User: The target is a pyruvate kinase C-terminal domain-containing protein from an Actinomycetota bacterium.

Target sequence: MTERAERESAYRQWANRLGRVQRSLPSVVTDNDRITFAITHAAQQAAVDIGASAILCCTRSGNTARAMARFRPEARLIGLSPNLGTVRSMTLSWGVEPLQVDVYRSIDDLVWFAVERSVGSGAVKHGELVVVLAGEPRRGTGGATDVLRVVRVT

Starting minibinder: GKVTYRVVAPPGSDDFRALLKAVADALGITVEELIKKMAEGDTPAVLTAKDDKDGKIVLTLEVEVDDS

Predicted starting complex, target first:
């Protein structure tokens, strides 16, 4: 069922894989839902297991935030988008706190700005653990949200 | 130095806790101890989802620890 962990540098390989994933991901057949379901299900499990205070959904379309909301997480659910139209649409979604973030060049920047923006809004506080969902930040088409990161708010 | 543990789930598995347990086993600690390390900010964790050739989702968990 599970494979043993391998020793290697996580940060650079993780960032490199994210930079390449956009080309290697096949289209989700009729439903972006397969990847979205897997990552939001994992986020629900992770948030419970680590006692996360919030789940930060970085999403261009709002789809990931809506999918996450269906799990009814006990953690606060924050939807972050660089697209103002998406932010506005998320204000209509039950259980999602919408925030706008600026456009950014990398997933690491997105995670950093999502956390910073969430702290600035009062949604999360120093010392709390959060789960951050993210994906390829720029492609014109909505890329899948395919990365989950556990972050301690510093 | 920093060391990265990487676990790749069987295609179609979405069991985050099993992945976490695999990392904890490799570290020789309990899942609870690993979660405690993550809560204290000592152990960054990243989970990625990829579509494989068969249309199944493959989850990979990477956990970085400071092995001093």
């Amino acid at each position: 069922m599970t494979e043993r962990a391998e020793r290697e540098s996580a940060y650079r390989q993780w960032a490199n894989r994210l930079g390449r994933v956009q080309r290697s991901l096949p289209s989700v057949v009729t439903d972006n839902d397969r990847i979205t379901f897997a990552i939001t299900h994992a986020a629900q499990q992770a948030a419970v297991d680590i006692g996360a205070s919030a789940i930060l959904c970085c999403t261009r379309s709002g789809n990931t935030a809506r999918a996450m909301a269906r799990f009814r997480p006990e953690a606060r659910l924050i939807g972050l988008s660089p697209n103002l139209g998406t932010v506005r649409s998320m204000t209509l979604s039950w259980g999602v706190e919408p925030l706008q973030v600026d456009v950014y060049r990398s997933i690491d920047d997105l995670v950093w700005f999502a956390v910073e923006r969430s702290v600035g809004s009062g949604a999360v506080k120093h010392g709390e653990l959060v789960v951050v969902l993210a994906g390829e930040p720029r492609r014109g088409t909505g890329g899948a949200t395919d990365v989950l990161r556990v972050v301690r708010v510093t | 130095g920093k060391v990265t543990y990487r676990v790749v789930a069987p295609p179609g598995s979405d069991d985050f806790r099993a992945l976490l347990k695999a990392v904890a086993d490799a570290l020789g600690i309990t899942v609870e101890e690993l979660i405690k390390k993550m809560a204290e900010g000592d152990t960054p964790a990243v989970l990625t989802a990829k579509d494989d050739k068969d249309g199944k989702i493959v989850l990979t968990l990477e956990v970085e620890v400071d092995d001093s």

Expert: Every structure and binding outcome here is a computed prediction, not a laboratory measurement.

User: Binder Thr4 and Tyr5 have no steady target contact. Does Thr4→Asp/Tyr5→Phe raise predicted binding?

Expert: It doesn't; it lowers it, and the variant cannot be placed reliably. The contacts don't explain why. The starting design remains the running best.

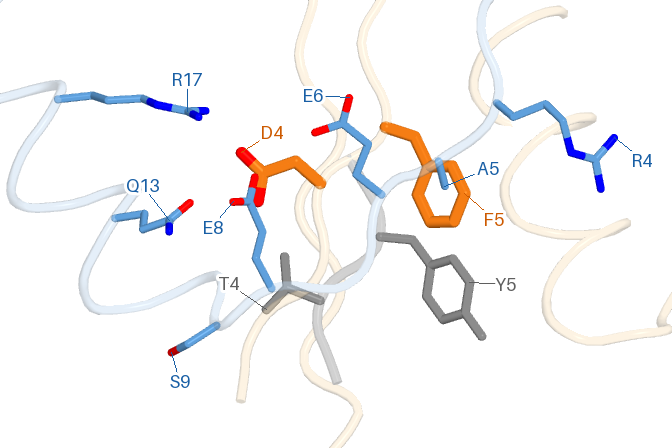
Thr4→Asp/Tyr5→Phe near target Glu6, Ser9 and Gln13, with old side chains gray, new ones orange and target residues blue. These views use one predicted model apiece and draw its polar contacts as dashes; the text follows the consensus of the predictions, so the two can differ.

User: Binder Glu40 hydrogen-bonds through its backbone to target Arg152, while Glu64 makes no contact. Evaluate Glu40→Tyr/Glu64→Met: better, worse or equivalent?

Expert: About equivalent in the prediction, so it isn't kept. The binder shifts, Tyr40 only grazes target Arg152, and Met64 stays clear. That hydrogen bond appears dispensable.

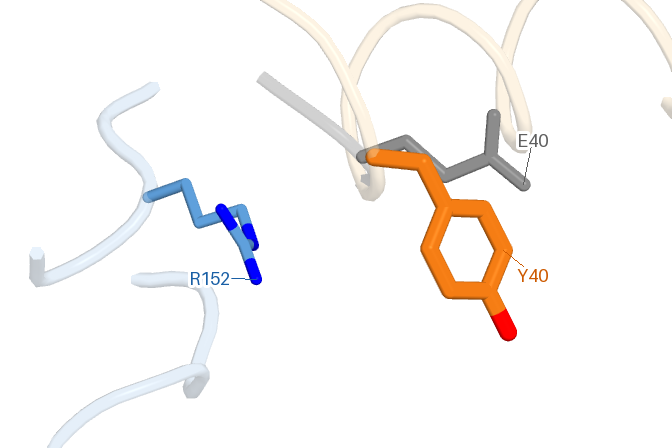
Glu40→Tyr beside target Arg152.

User: Binder Val46 rests against target Arg149, Ala49 pairs backbones with target Asp146, and Val7 makes no contact. Which way does binding move with Val7→Ser/Val46→Lys/Ala49→Arg?

Expert: Sharply downward in the prediction, with no dependable pose. Lys46 might repel target Arg149, and Arg49 might crowd the interface, but their effects aren't separated.

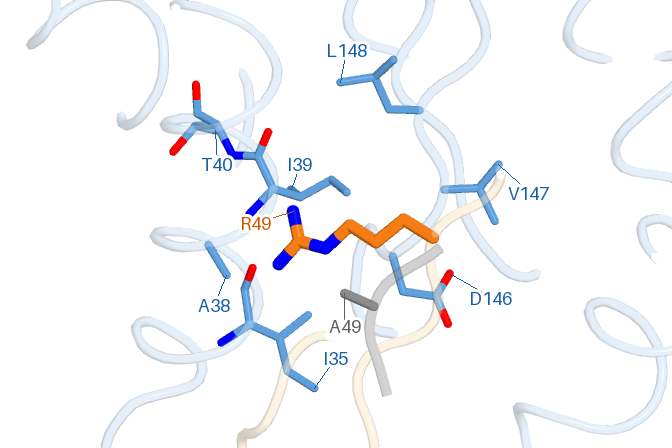
Ala49→Arg near target Ile35, Ala38, Ile39 and Asp146.

User: Binder Ala45 touches target Val150 and pairs with its backbone; Ala22 and Glu64 make no contact. Does Ala22→Leu/Ala45→Asp/Glu64→Lys raise predicted binding?

Expert: No, it lowers it greatly, leaving the pose uncertain. A charge against hydrophobic target Val150 could be costly, though the other substitutions may contribute.

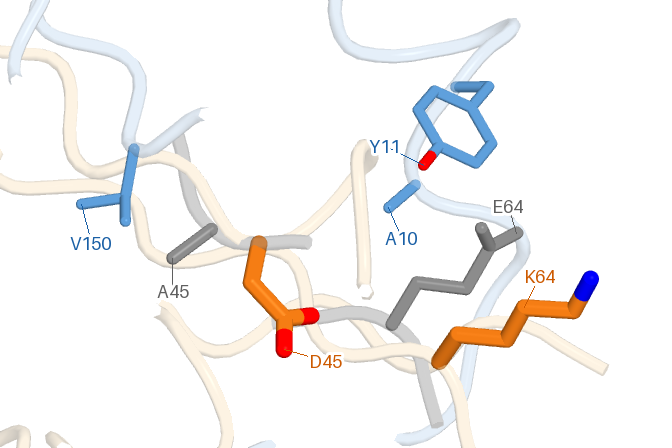
Ala45→Asp/Glu64→Lys with target Ala10, Tyr11 and Val150.

User: Binder Tyr5 is off the interface, and Gly41 brushes target Arg152. How does Tyr5→Glu/Gly41→Pro compare?

Expert: Predicted binding is about equivalent, and the running best stands. Neither new residue holds a target contact. The shifted binder gains a contact with target Phe37 and loses others, perhaps an even trade.

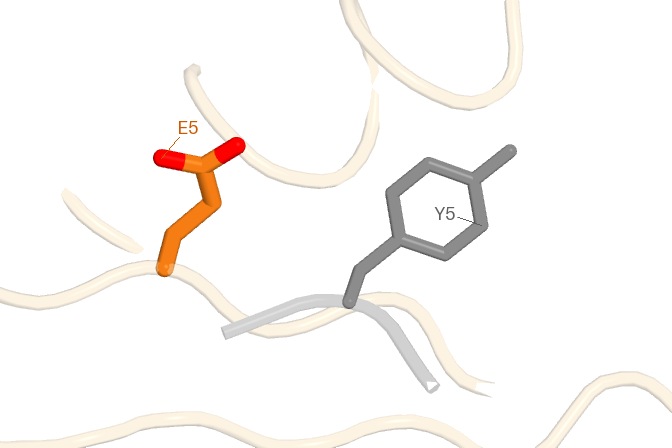
Tyr5→Glu, with no target residue close enough to show.

User: Binder Ile35 leans on target Ile50. Which direction does Ile35→Met take binding?

Expert: Downward, by the prediction, and no clear pose emerges. Both residues are hydrophobic, so compact, branched isoleucine may simply fit better than long, flexible methionine.

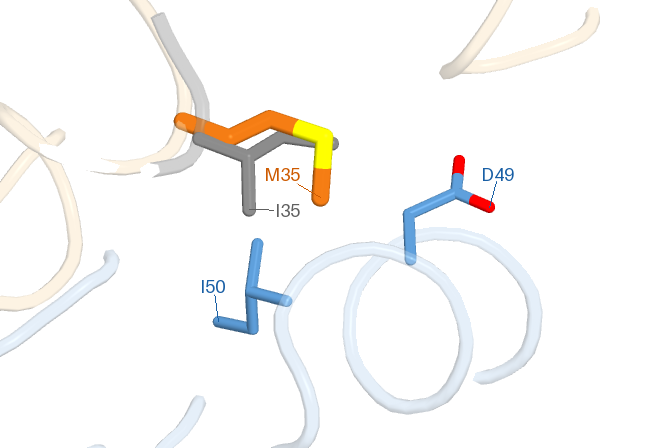
Ile35→Met near target Asp49 and Ile50.

User: Binder Ile57 lies against target Arg34, Ile35 and Ala38; Val8 and Thr60 make no contact. Does Val8→Arg/Ile57→Asp/Thr60→Trp raise predicted binding?

Expert: It doesn't; binding falls steeply, without a trustworthy pose. Asp57 would put charge on a largely nonpolar patch, although any of these substitutions could disturb the binder's fold.

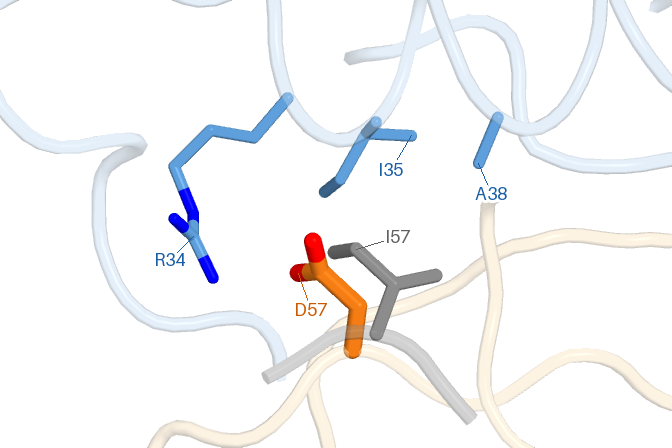
Ile57→Asp facing target Arg34, Ile35 and Ala38.

User: Binder Ala39 touches target Leu129 and hydrogen-bonds through its backbone to target Arg152. Ser13 has no steady contact. Is Ser13→Pro/Ala39→Val better, worse or equivalent?

Expert: Better in the prediction, and it becomes the running best. Val39 keeps both contacts and adds target Ile50, while Pro13 skims target His41 and Gln45. Fuller hydrophobic packing may help, as may a stiffer loop.

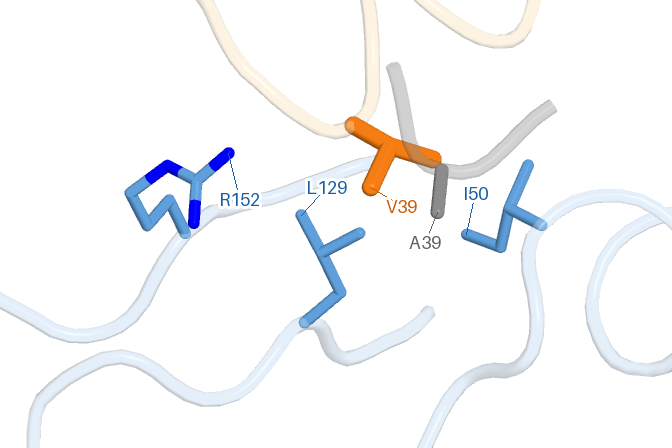
Ala39→Val with target Ile50, Leu129 and Arg152.

User: Binder Ala45 pairs with target Val150, and Val7 is off the interface. Where does binding go with Val7→Leu/Ala45→Leu?

Expert: Far downward in the prediction, with the placement unresolved. Leucine is nonpolar, so this and the Asp45 variant suggest limited room at 45, though neither isolates that position.

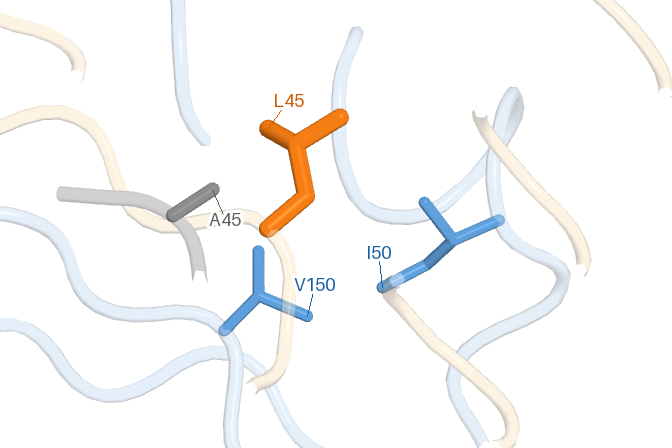
Ala45→Leu near target Ile50 and Val150.

User: Binder Ala49 touches target Ile39 and pairs backbones with target Asp146. Does Ala49→Val raise predicted binding?

Expert: It does, giving a new running best. Val49 retains those contacts and reaches target Ile35 and Ala38. Valine suits a strand, and its extra methyl groups probably fill this hydrophobic hollow.

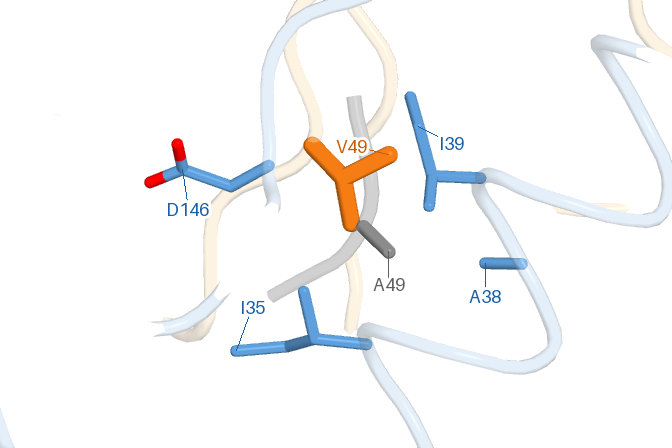
Ala49→Val among target Ile35, Ala38, Ile39 and Asp146.

User: Binder Phe16 contacts target Gln45, Ala46, Asp49 and Val150, with a backbone hydrogen bond to Gln45. Binder Leu59 grazes target Ala38. How do you rate Phe16→Tyr/Leu59→Met?

Expert: Roughly equivalent in predicted binding, so it is set aside. Tyr16 lies on target Ala42, Gln45 and Ala46, and Met59 still only grazes Ala38. Either aromatic ring seems to serve against this helix.

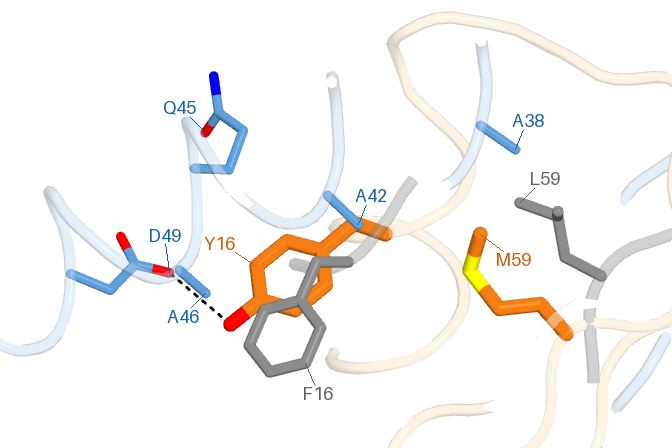
Phe16→Tyr/Leu59→Met with target Ala38, Ala42, Gln45 and Ala46.

User: Binder Phe16 still has those contacts, and Pro11, in a loop, has none. Which way does binding move with Pro11→Leu/Phe16→Tyr?

Expert: Upward in the prediction, and both are carried forward. Leu11 reaches target Leu25, Arg34 and Phe37, while Tyr16 contacts the same residues as in the previous variant. Since that one was flat, Leu11's new hydrophobic packing is the likelier cause.

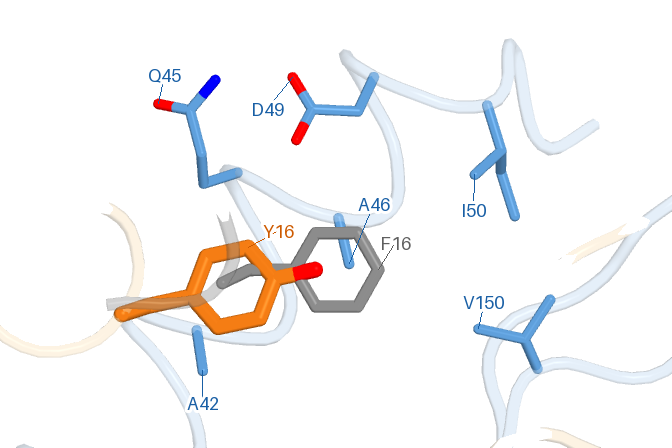
Phe16→Tyr near target Ala42, Gln45 and Ala46.

User: Binder Asp42 sits in a loop without steady target contact. Does Asp42→Asn raise predicted binding?

Expert: It doesn't; binding is about flat, and Asp42 stays. Asn42 also makes no contact, so charge here probably matters little.

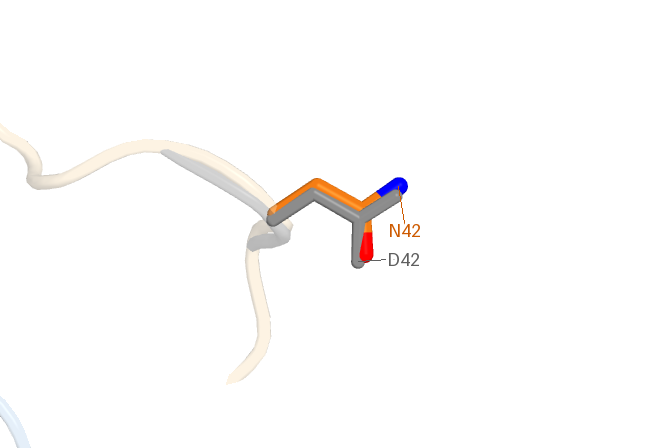
Asp42→Asn, with no target residue near enough to draw.

User: Binder Pro13 now touches target Phe37, and Val46 touches target Arg149. Evaluate Pro13→Phe/Val46→Trp.

Expert: A far worse binder, as predicted. Phe13 meets target Trp14 and His41, and Trp46 spans target Val147 and Arg149. However, the binder moves, and its Asp51 loses a salt bridge to target Arg34. The bulky rings may displace more useful contacts.

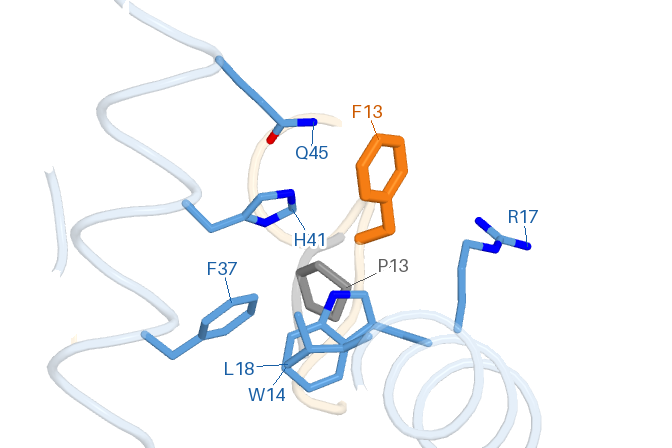
Pro13→Phe near target Trp14, Phe37 and His41.

User: Binder Val39 contacts target Ile50 and Leu129, Val46 contacts target Arg149, and Val65 contacts nothing. Where does Val39→Ala/Val46→Thr/Val65→Ile take binding?

Expert: Steeply downward in the prediction. Ala39 loses target Ile50 and scarcely reaches Leu129, Thr46 adds a hydrogen bond to target Arg149, and Ile65 stays clear. Lost packing at 39 is a plausible but unproven cause.

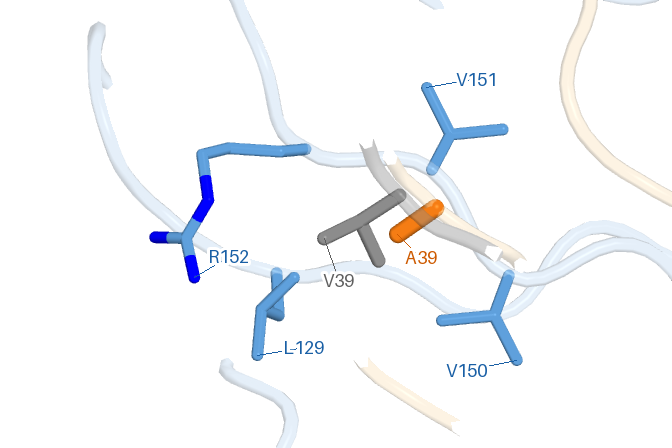
Val39→Ala near target Leu129 and Arg152.

User: Binder Asp51 forms a salt bridge with target Arg34 and touches target Ile35 and the like-charged Asp31. Does Asp51→Asn raise predicted binding?

Expert: No, it lowers it. Asn51 still touches target Asp31 and Ile35 but loses the salt bridge. That attraction apparently outweighs the nearby repulsion.

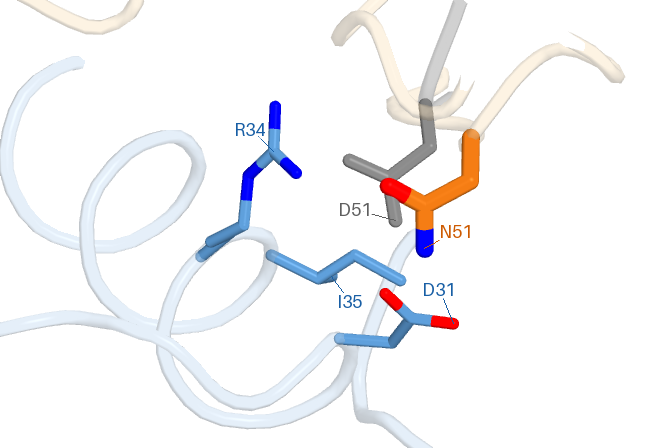
Asp51→Asn with target Asp31, Arg34 and Ile35.

User: Binder Val46 lies against target Arg149; Lys2 and Ser68 make no contact. Is Lys2→Arg/Val46→Thr/Ser68→Asn better, worse or equivalent?

Expert: Predicted to be better, and it becomes the running best. Thr46 keeps the packing and hydrogen-bonds to target Arg149, which binder Pro44 now touches too. Arg2 and Asn68 stay clear. The hydroxyl may help, though it isn't tested alone; if so, the other substitutions outweighed it in the earlier Thr46 variant.

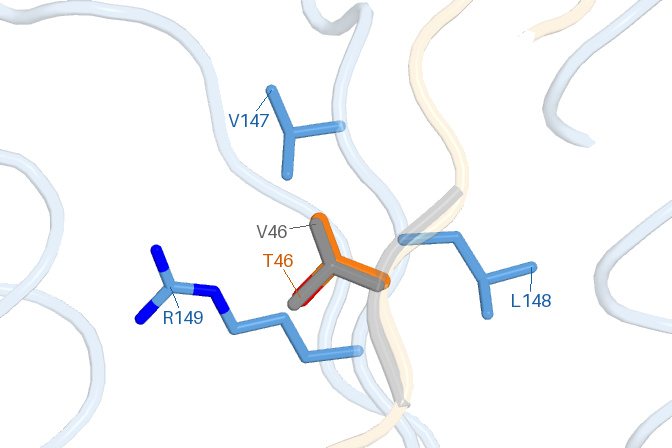
Val46→Thr beside target Val147, Leu148 and Arg149.

User: Binder Ala45 pairs backbones with target Val150, and Asp52 has no steady contact. Which direction does binding move with Ala45→Val/Asp52→Asn?

Expert: Far downward in the prediction. Val45 keeps the pairing and presses on target Val150, while Asn52 touches nothing. The binder shifts, and its Pro44 loses target Arg149 and Val151. Crowding at 45 would fit the aspartate and leucine variants too.

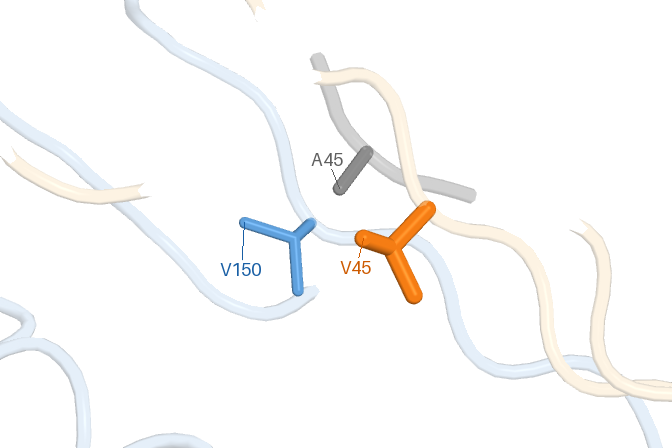
Ala45→Val against target Val150.

User: Binder Asp51 still bridges to target Arg34, close to target Asp31. Does Asp51→Leu raise predicted binding?

Expert: It doesn't; it lowers it. Leu51 touches target Asp31 and Ile35 without the salt bridge, and binder Leu11 loses its contacts as the pose moves. As with asparagine, the missing charge is the likely reason.

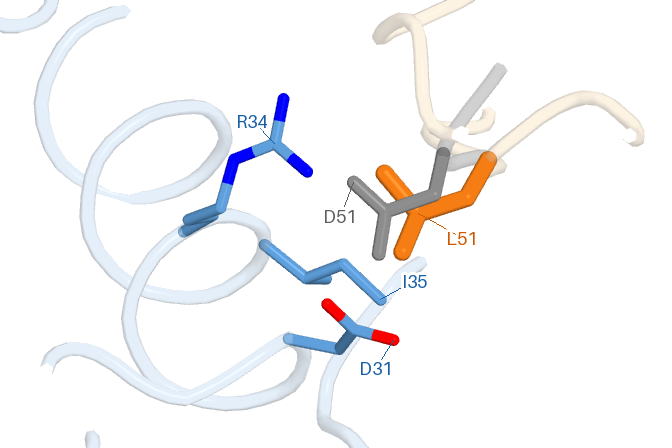
Asp51→Leu near target Asp31, Arg34 and Ile35.

User: Which design is best overall?

Expert: The one carrying Lys2→Arg/Pro11→Leu/Ser13→Pro/Phe16→Tyr/Ala39→Val/Val46→Thr/Ala49→Val/Ser68→Asn. It is predicted to bind far better than the start, and its modelled interface is confident.

Final sequence: GRVTYRVVAPLGPDDYRALLKAVADALGITVEELIKKMVEGDTPATLTVKDDKDGKIVLTLEVEVDDN

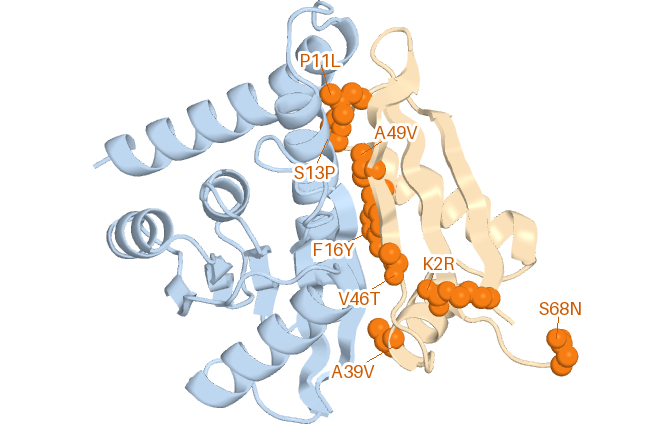
The final complex, with the target pale blue, the binder pale orange and side chains that differ from the start as orange spheres.

User: What does this target want from a binder?

Expert: The predictions favor extending the target's sheet, with binder Ala45, Leu47 and Val49 pairing backbones with target Val150, Leu148 and Asp146. Around that strand, they favor modest hydrophobic side chains: valine at 49 against target Ala38 and Ile39, valine at 39 against target Ile50 and Leu129, leucine at 11 against target Phe37, and isoleucine over methionine at 35. An aromatic ring at 16 covers target Ala42, Gln45 and Ala46.

The favored polar partners are binder Asp51 for target Arg34 and probably binder Thr46 for target Arg149. Binder Arg17 also forms a salt bridge with target Asp49, though it is never varied.

Avoid removing the charge at binder position 51. With less certainty, since these substitutions come in combinations, avoid anything larger than alanine at 45, shrinking 39, bulky rings at 13 and 46, and charges at 46, 49 or 57.